A minibinder against a Bacillales MurNAc-LAA domain-containing protein

The starting design is a 69-residue minibinder that meets its target, a MurNAc-LAA domain-containing protein from Bacillales, mainly through its first helix and two loops.

Target sequence: MTKRYVGSSGHGLKIRGAKHFIDEVDEARKVTNEVHRILTTQYEGAGIVFHDNTSTTQNQNLQTIVNYHNKQQRDLDWSIHFNAASVIDGPRGVEVLYYDAKDLATKVSAAIAKASGLKDRGAKQRAELYFLRNTNKPAILLEICFVDSKADVELYHKNFNAICSAIATSLAAYLGYTKNHTEQTMKPKEEPQVTNTLTSTAKQDLKDLLKETKKRGILKIDHSDRVDCMSGSDALGLLISVVKRTL

Starting binder sequence: MSKNKKELTEEEYQKIFLEKKNNKNISSDGKIDKFLMEKDGKLYLIIVEFAGPGSTDLEGAKFELIQLT

Structure prediction before any mutation:
Amino acid sequence: MTKRYVGSSGHGLKIRGAKHFIDEVDEARKVTNEVHRILTTQYEGAGIVFHDNTSTTQNQNLQTIVNYHNKQQRDLDWSIHFNAASVIDGPRGVEVLYYDAKDLATKVSAAIAKASGLKDRGAKQRAELYFLRNTNKPAILLEICFVDSKADVELYHKNFNAICSAIATSLAAYLGYTKNHTEQTMKPKEEPQVTNTLTSTAKQDLKDLLKETKKRGILKIDHSDRVDCMSGSDALGLLISVVKRTL
Amino acid sequence: MSKNKKELTEEEYQKIFLEKKNNKNISSDGKIDKFLMEKDGKLYLIIVEFAGPGSTDLEGAKFELIQLT
Repeated sequence: MTKRYVGSSGHGLKIRGAKHFIDEVDEARKVTNEVHRILTTQYEGAGIVFHDNTSTTQNQNLQTIVNYHNKQQRDLDWSIHFNAASVIDGPRGVEVLYYDAKDLATKVSAAIAKASGLKDRGAKQRAELYFLRNTNKPAILLEICFVDSKADVELYHKNFNAICSAIATSLAAYLGYTKNHTEQTMKPKEEPQVTNTLTSTAKQDLKDLLKETKKRGILKIDHSDRVDCMSGSDALGLLISVVKRTL
Repeated sequence: MSKNKKELTEEEYQKIFLEKKNNKNISSDGKIDKFLMEKDGKLYLIIVEFAGPGSTDLEGAKFELIQLT
């Protein structure tokens, strides 16, 4: 029996959350979508994610998210948030909030911290939080890092992929998902969300460029085999590296 | 008239919600949450002010219990 999840991002498009160095709503949606992508492409995961694009008040947003989760067939609820306190340079960390799913919350918090270098603030029971109190399945609420901690935001950006993989791995273990045996050897894979939007010509030009940069010793690895399945951000990062090293 | 207002510790605040599942959230504005609680025939307002908008961090929060009746 394949267990199912429902994930969601905190707050909504028309009723925002915390913001300082990063915007909680924007980043929570990125994390939610990437975790979902990993679970359904690298694991045999089954689930759905939700982003509230319609609510205009905080109470409406809270009810809308919980009602969406409660209507779905699922075995786990998870919600992605970012925290806030005051503006500081130093670290604050990651925490995972729970009502009754302490073990999962503890594991997810530790996994994110290990993957990112964020301080592990641990699992904390928060029986008053609307999402945790009013969903009718085991639930966790992740506070990835503090939007107003410079150190936290730097670690989050640097380790975005590792953080999302750590969350997905922990959720997969809880739900009993196995990793797809062929995913680690598949090349290339079509990627609906994380693929780049380069034209066929641009992809071929990038492949030719990356082969030449290896030949000239500008990069130590020939990345051309990854062009078809790499994200736009990965492609841009490689291009920036090439340009920097040739100026 | 004397105030029926008490500051709570984080531990006291959390204990309230573990003991009573029927506390109603009556408002959230992204920084201040208010809950209504009935206990021993009396009505209470619980107010938590977080350190900043969108915060759930309790270490910087302030907690109040106000007896209404």

On the binder's first helix, Tyr13, Gln14, Phe17 and Leu18 lie along target Gln125, Ala127 and Glu128, and the loop that follows reaches target Tyr99 and Arg133. A later loop, carrying binder Ser55 to Leu58, meets target Ala84, Arg121, Arg126, Glu143 and Phe146. All structures and effects on binding described here are computed predictions, not measurements.

Trial 1. F17W, N22Y, S27Q and F35E enter the starting design together. Binder Phe17 rests against target Ala127 and Glu128, and binder Phe35 against Glu128, while Asn22 and Ser27 only graze target Arg133 and Asn59, respectively. The variant loses predicted affinity and is dropped. It cannot be placed reliably on the target. Putting a carboxylate near target Glu128 may cause repulsion, but the effect of F35E cannot be separated from the rest.

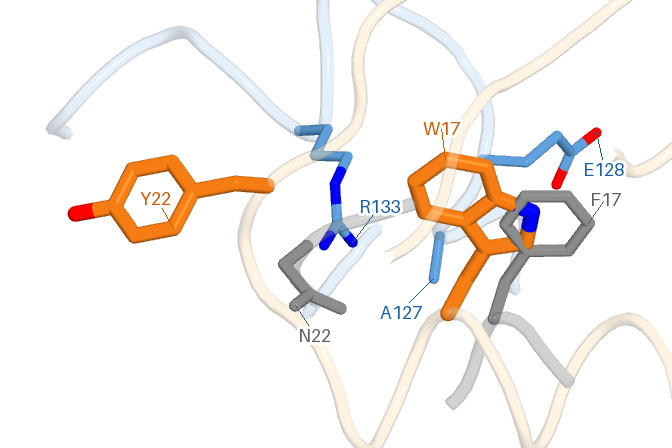
F17W and N22Y near target Ala127, Glu128 and Arg133, with old side chains gray, new ones orange and target residues blue. Here and below, any dashes link polar atoms that lie close in one sampled model; some don't hold up in repeat predictions, and the text doesn't count them.

Trial 2. F50Y adds a hydroxyl to a binder loop residue in marginal contact with target Arg126. Predicted affinity goes up, and the variant becomes the running best. Tyr50 still only brushes the arginine, so the contacts do not explain the gain.

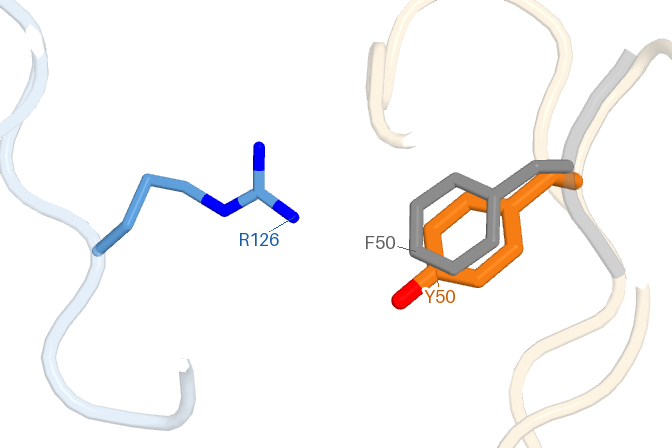
F50Y beside target Arg126.

Trial 3. I26R puts a long, positive side chain on the binder's second strand, where Ile26 lightly touches target Asn59. Against the running best, I26R is predicted to be weaker, and Ile26 stays. The variant's position is uncertain, and so faint an original contact offers little explanation.

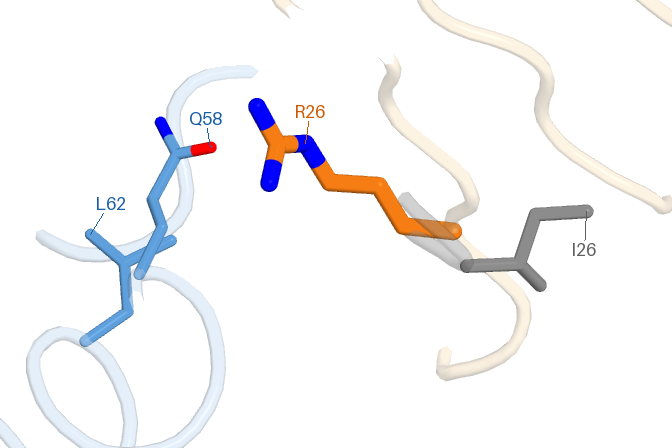
I26R near target Gln58 and Leu62.

Trial 4. Y13R replaces the binder tyrosine that lies against target Glu128. With Y13R introduced, modelled affinity falls sharply, and the mutation is discarded. No dependable binding arrangement emerges. Although arginine could in principle pair with the glutamate, this position may depend more on nonpolar bulk than on opposite charge.

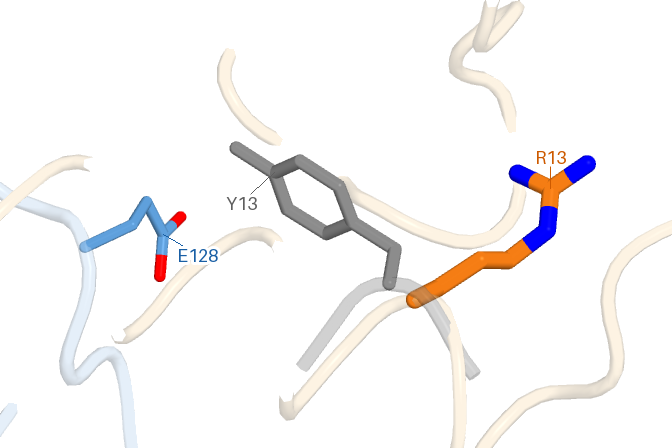
Y13R beside target Glu128, with the variant laid onto the earlier design's pose.

Trial 5. Q14S, I26Y, T56D and L58W are combined. In the running best, binder Gln14 and Ile26 skim target Gln125 and Asn59, respectively. Binder Thr56 hydrogen-bonds to target Glu143 and, through its backbone, to target Arg126, which binder Leu58 also contacts. This variant is expected to bind far worse and is dropped. Its placement is unresolved. Aspartate near target Glu143 is a plausible liability, though any of the mutations could contribute.

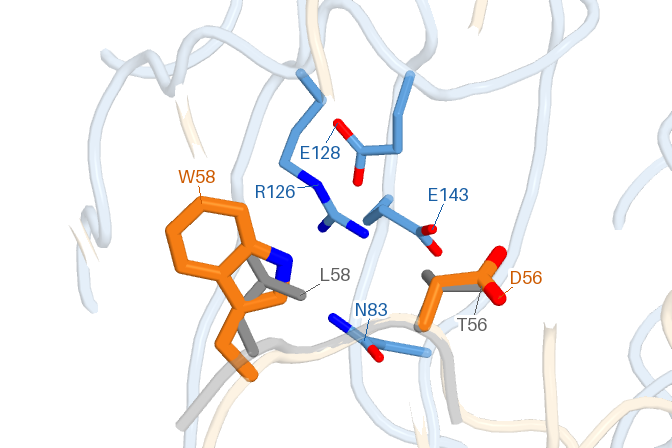
T56D and L58W near target Asn83, Arg126, Glu128 and Glu143, with the variant laid onto the earlier design's pose.

Trial 6. L58S swaps the binder leucine leaning on target Arg126 for a small polar residue. The variant loses computed affinity, so Leu58 stays. Its contacts cannot be read with confidence, but serine may offer too little surface to the arginine's long side chain.

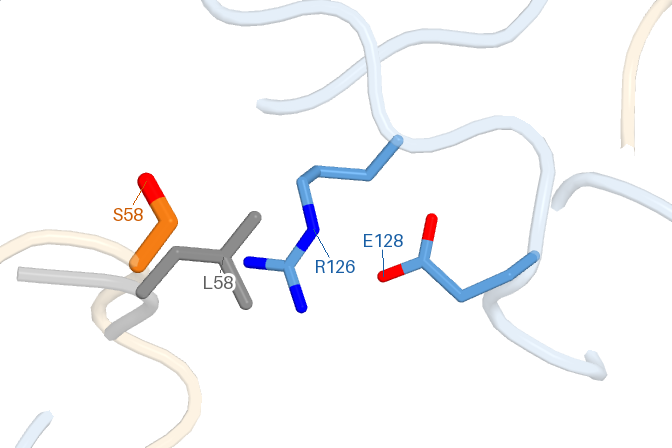
L58S near target Arg126 and Glu128.

Trial 7. G52V adds a side chain to a binder loop glycine that only just reaches target Ala85. Predicted affinity is up by a large margin, making this the running best. Val52 nestles against target Ala84 and Ala85. Binder Tyr50 gains a hydrogen bond to target Arg126, binder Thr56 bonds to target Asn83, and binder Asp57 no longer sits close to the like charge of target Glu95. Valine probably suits the small nonpolar patch while steadying the loop.

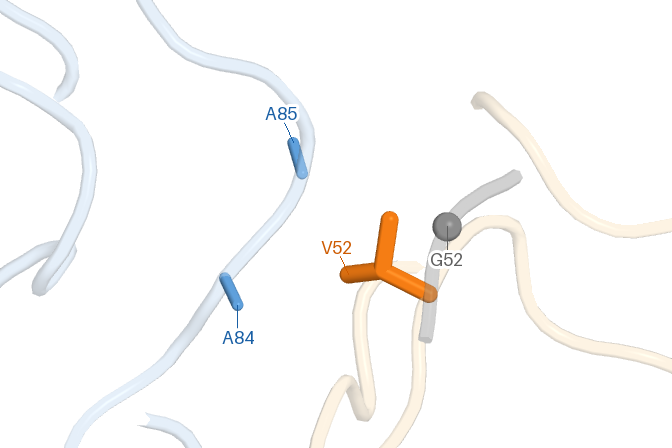
G52V beside target Ala84 and Ala85.

Trial 8. L58V shortens the binder side chain resting on target Arg126 while keeping it nonpolar. Against the running best, it is predicted to be much weaker and is not kept. Val58 hardly reaches the arginine, and hydrogen bonds from binder Gln14, Asn23 and Thr56 to target Gln125, Arg133 and Asn83, respectively, disappear. Reduced contact here may unsettle the wider interface.

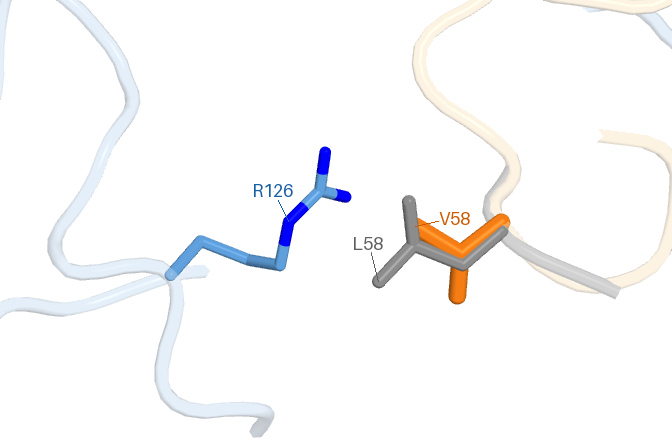
L58V beside target Arg126.

Trial 9. L58Q replaces the same leucine, against target Arg126, with a longer, polar residue. With L58Q introduced, modelled affinity falls, and the running best stands. Gln58 keeps the arginine contact, but the binder's helix trades contacts: Gln14 takes over from Tyr13 in bonding to target Glu128 and releases target Gln125. Binder Asn23 also loses its bond to target Arg133. Merely reaching Arg126 appears insufficient.

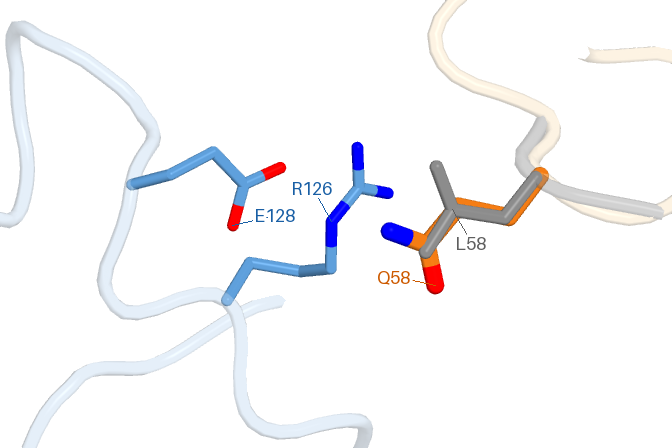
L58Q near target Arg126 and Glu128.

Trial 10. Y13L, N23I, N25F and L58T are made together. Binder Tyr13 lies against target Glu128 and hydrogen-bonds to it, Asn23 bonds to target Arg133, Asn25 contacts target Tyr130, and Leu58 contacts target Arg126. The variant is expected to bind better, and all four mutations are carried forward. Phe25 spreads across target Asn59, Leu62 and Tyr130. Leu13 and Thr58 keep their partners, though the hydrogen bonds at positions 13 and 23 are gone. Binder Gln14 switches its bonding from target Gln125 to Glu128 and the Ala127 backbone. The new aromatic contact may outweigh losses elsewhere, but no mutation is isolated.

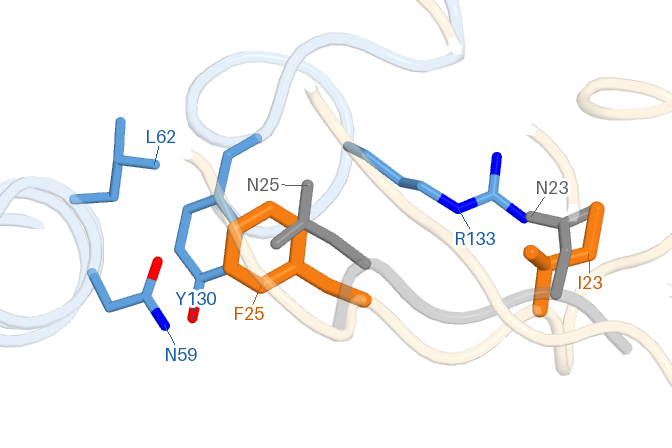
N25F and N23I near target Asn59, Leu62, Tyr130 and Arg133.

Trial 11. G54F puts a ring on a binder loop glycine that grazes target Ala18, Glu24 and Phe82. The variant roughly keeps its predicted affinity and is not adopted. Phe54 settles against target His11, Gly17 and Ala18, and its neighbors gain contacts, but binder Thr58 slips off target Arg126. These changes may cancel out.

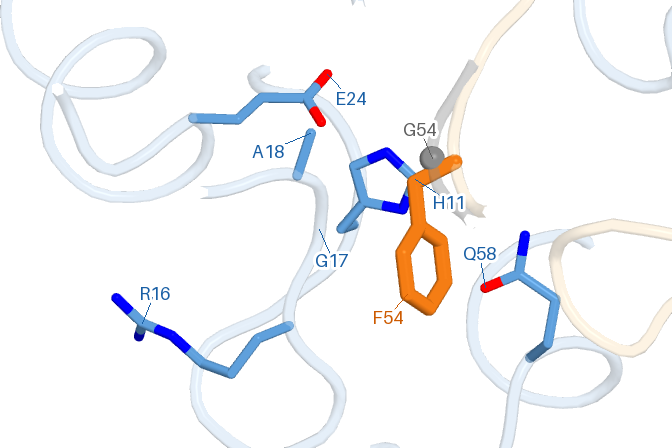
G54F near target His11, Arg16, Gly17, Ala18, Glu24 and Gln58.

Trial 12. L13S, K21D, S55I and T56E are combined. Binder Leu13 contacts target Glu128, Lys21 hydrogen-bonds to target Tyr99, Ser55 to the target Ala84 backbone, and Thr56 to target Asn83, Arg126 and Glu143. Predicted affinity is down steeply, and the set is rejected. Ser13 has no consistent partner, the bonds at positions 21 and 55 vanish, and Glu56 bonds to target His81 but sits near target Glu143. Charge repulsion and lost contacts probably both contribute.

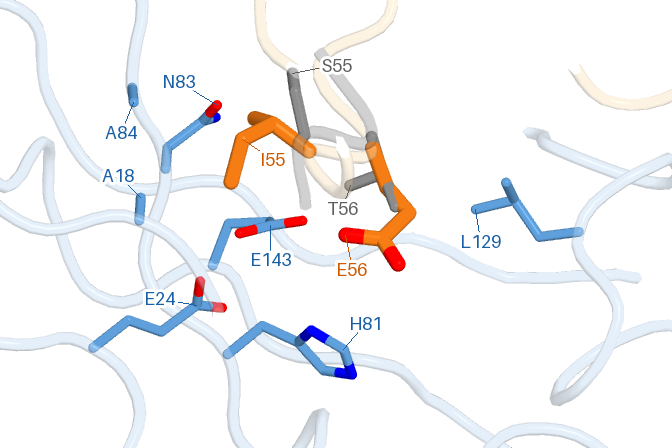
T56E and S55I near target His81, Asn83, Ala84 and Glu143, with the old binder laid onto the new pose.

Trial 13. S28Q lengthens a residue on the binder's second strand whose backbone hydrogen-bonds to target Asn59. Against the running best, it is computed to be about equivalent, so Ser28 stays. Gln28 retains that bond, adds one to target Gln58 and touches target Leu62. The additions may only repay the cost of ordering a flexible side chain.

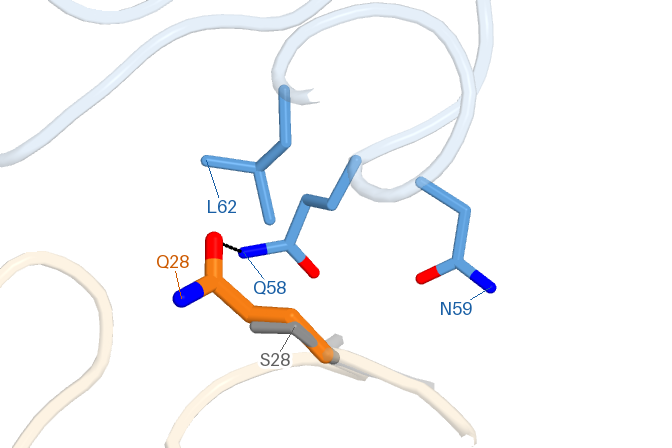
S28Q near target Gln58, Asn59 and Leu62, with the old binder laid onto the new pose.

Trial 14. D29A removes the charge from a binder loop residue in slight contact with target Gln58. With D29A introduced, modelled affinity holds about steady, and the running best is unchanged. Ala29 remains peripheral. Binder Ser28 and Gly30 gain hydrogen bonds to target Gln58, while binder Val52 loses target Ala85. The charge seems to matter little.

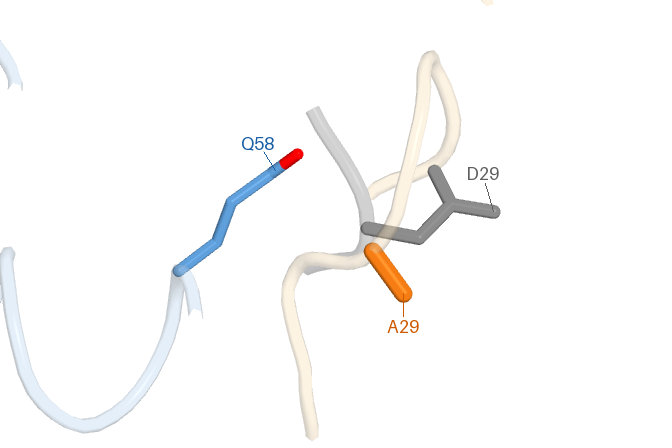
D29A beside target Gln58.

Trial 15. S55W puts a bulky ring in place of the binder serine that touches target Ala84 and hydrogen-bonds to its backbone. The variant is expected to bind far worse and is dropped. Trp55 covers target Ala84 and Ala85 without that bond, binder Val52 loses both alanines, and binder Thr56 loses its backbone bond to target Asn83. Tryptophan appears to displace a better-fitting neighbor.

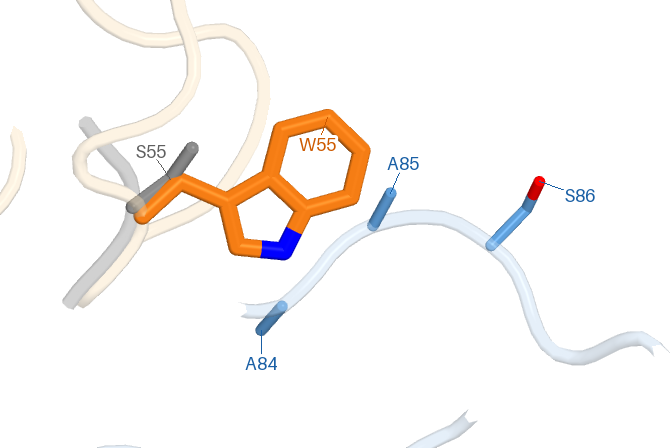
S55W near target Ala84, Ala85 and Ser86, with the old binder laid onto the new pose.

The overall best is the design from trial 10, carrying Y13L, N23I, N25F, F50Y, G52V and L58T. It is predicted to bind far better than the start, with a confidently modelled interface.

Final binder sequence: MSKNKKELTEEELQKIFLEKKNIKFISSDGKIDKFLMEKDGKLYLIIVEYAVPGSTDTEGAKFELIQLT

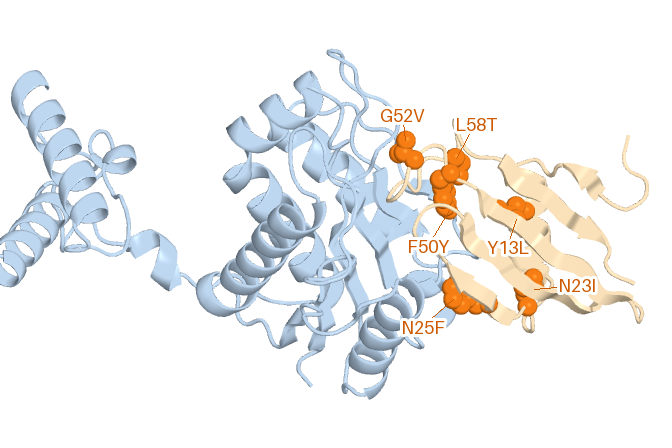
The final complex, with the target pale blue, the binder pale orange and side chains that differ from the start as orange spheres.

The predictions favor a closely fitted binder loop. Val52 against target Ala84 and Ala85, and Tyr50 beside target Arg126, have the clearest support, since each improves the prediction as a single mutation. Small hydroxyl-bearing residues at binder positions 55 and 56 bond to target Asn83, Ala84 and Glu143, and binder Asp57 forms a salt bridge with target Arg121. At position 58, leucine outranks serine, valine and glutamine, while threonine is supported only in combination.

Elsewhere, the favored design sets the nonpolar Leu13, Phe17, Leu18 and Phe35 along target Gln125 to Glu128, with binder Gln14 supplying hydrogen bonds. Binder Phe25 covers target Leu62 and Tyr130, though it too is untested alone. The predictions disfavor arginine at binder positions 13 and 26, tryptophan at 55 and, less certainly, acidic residues facing target Glu128 or Glu143. Extra contacts from binder positions 28 and 54 bring no clear predicted gain.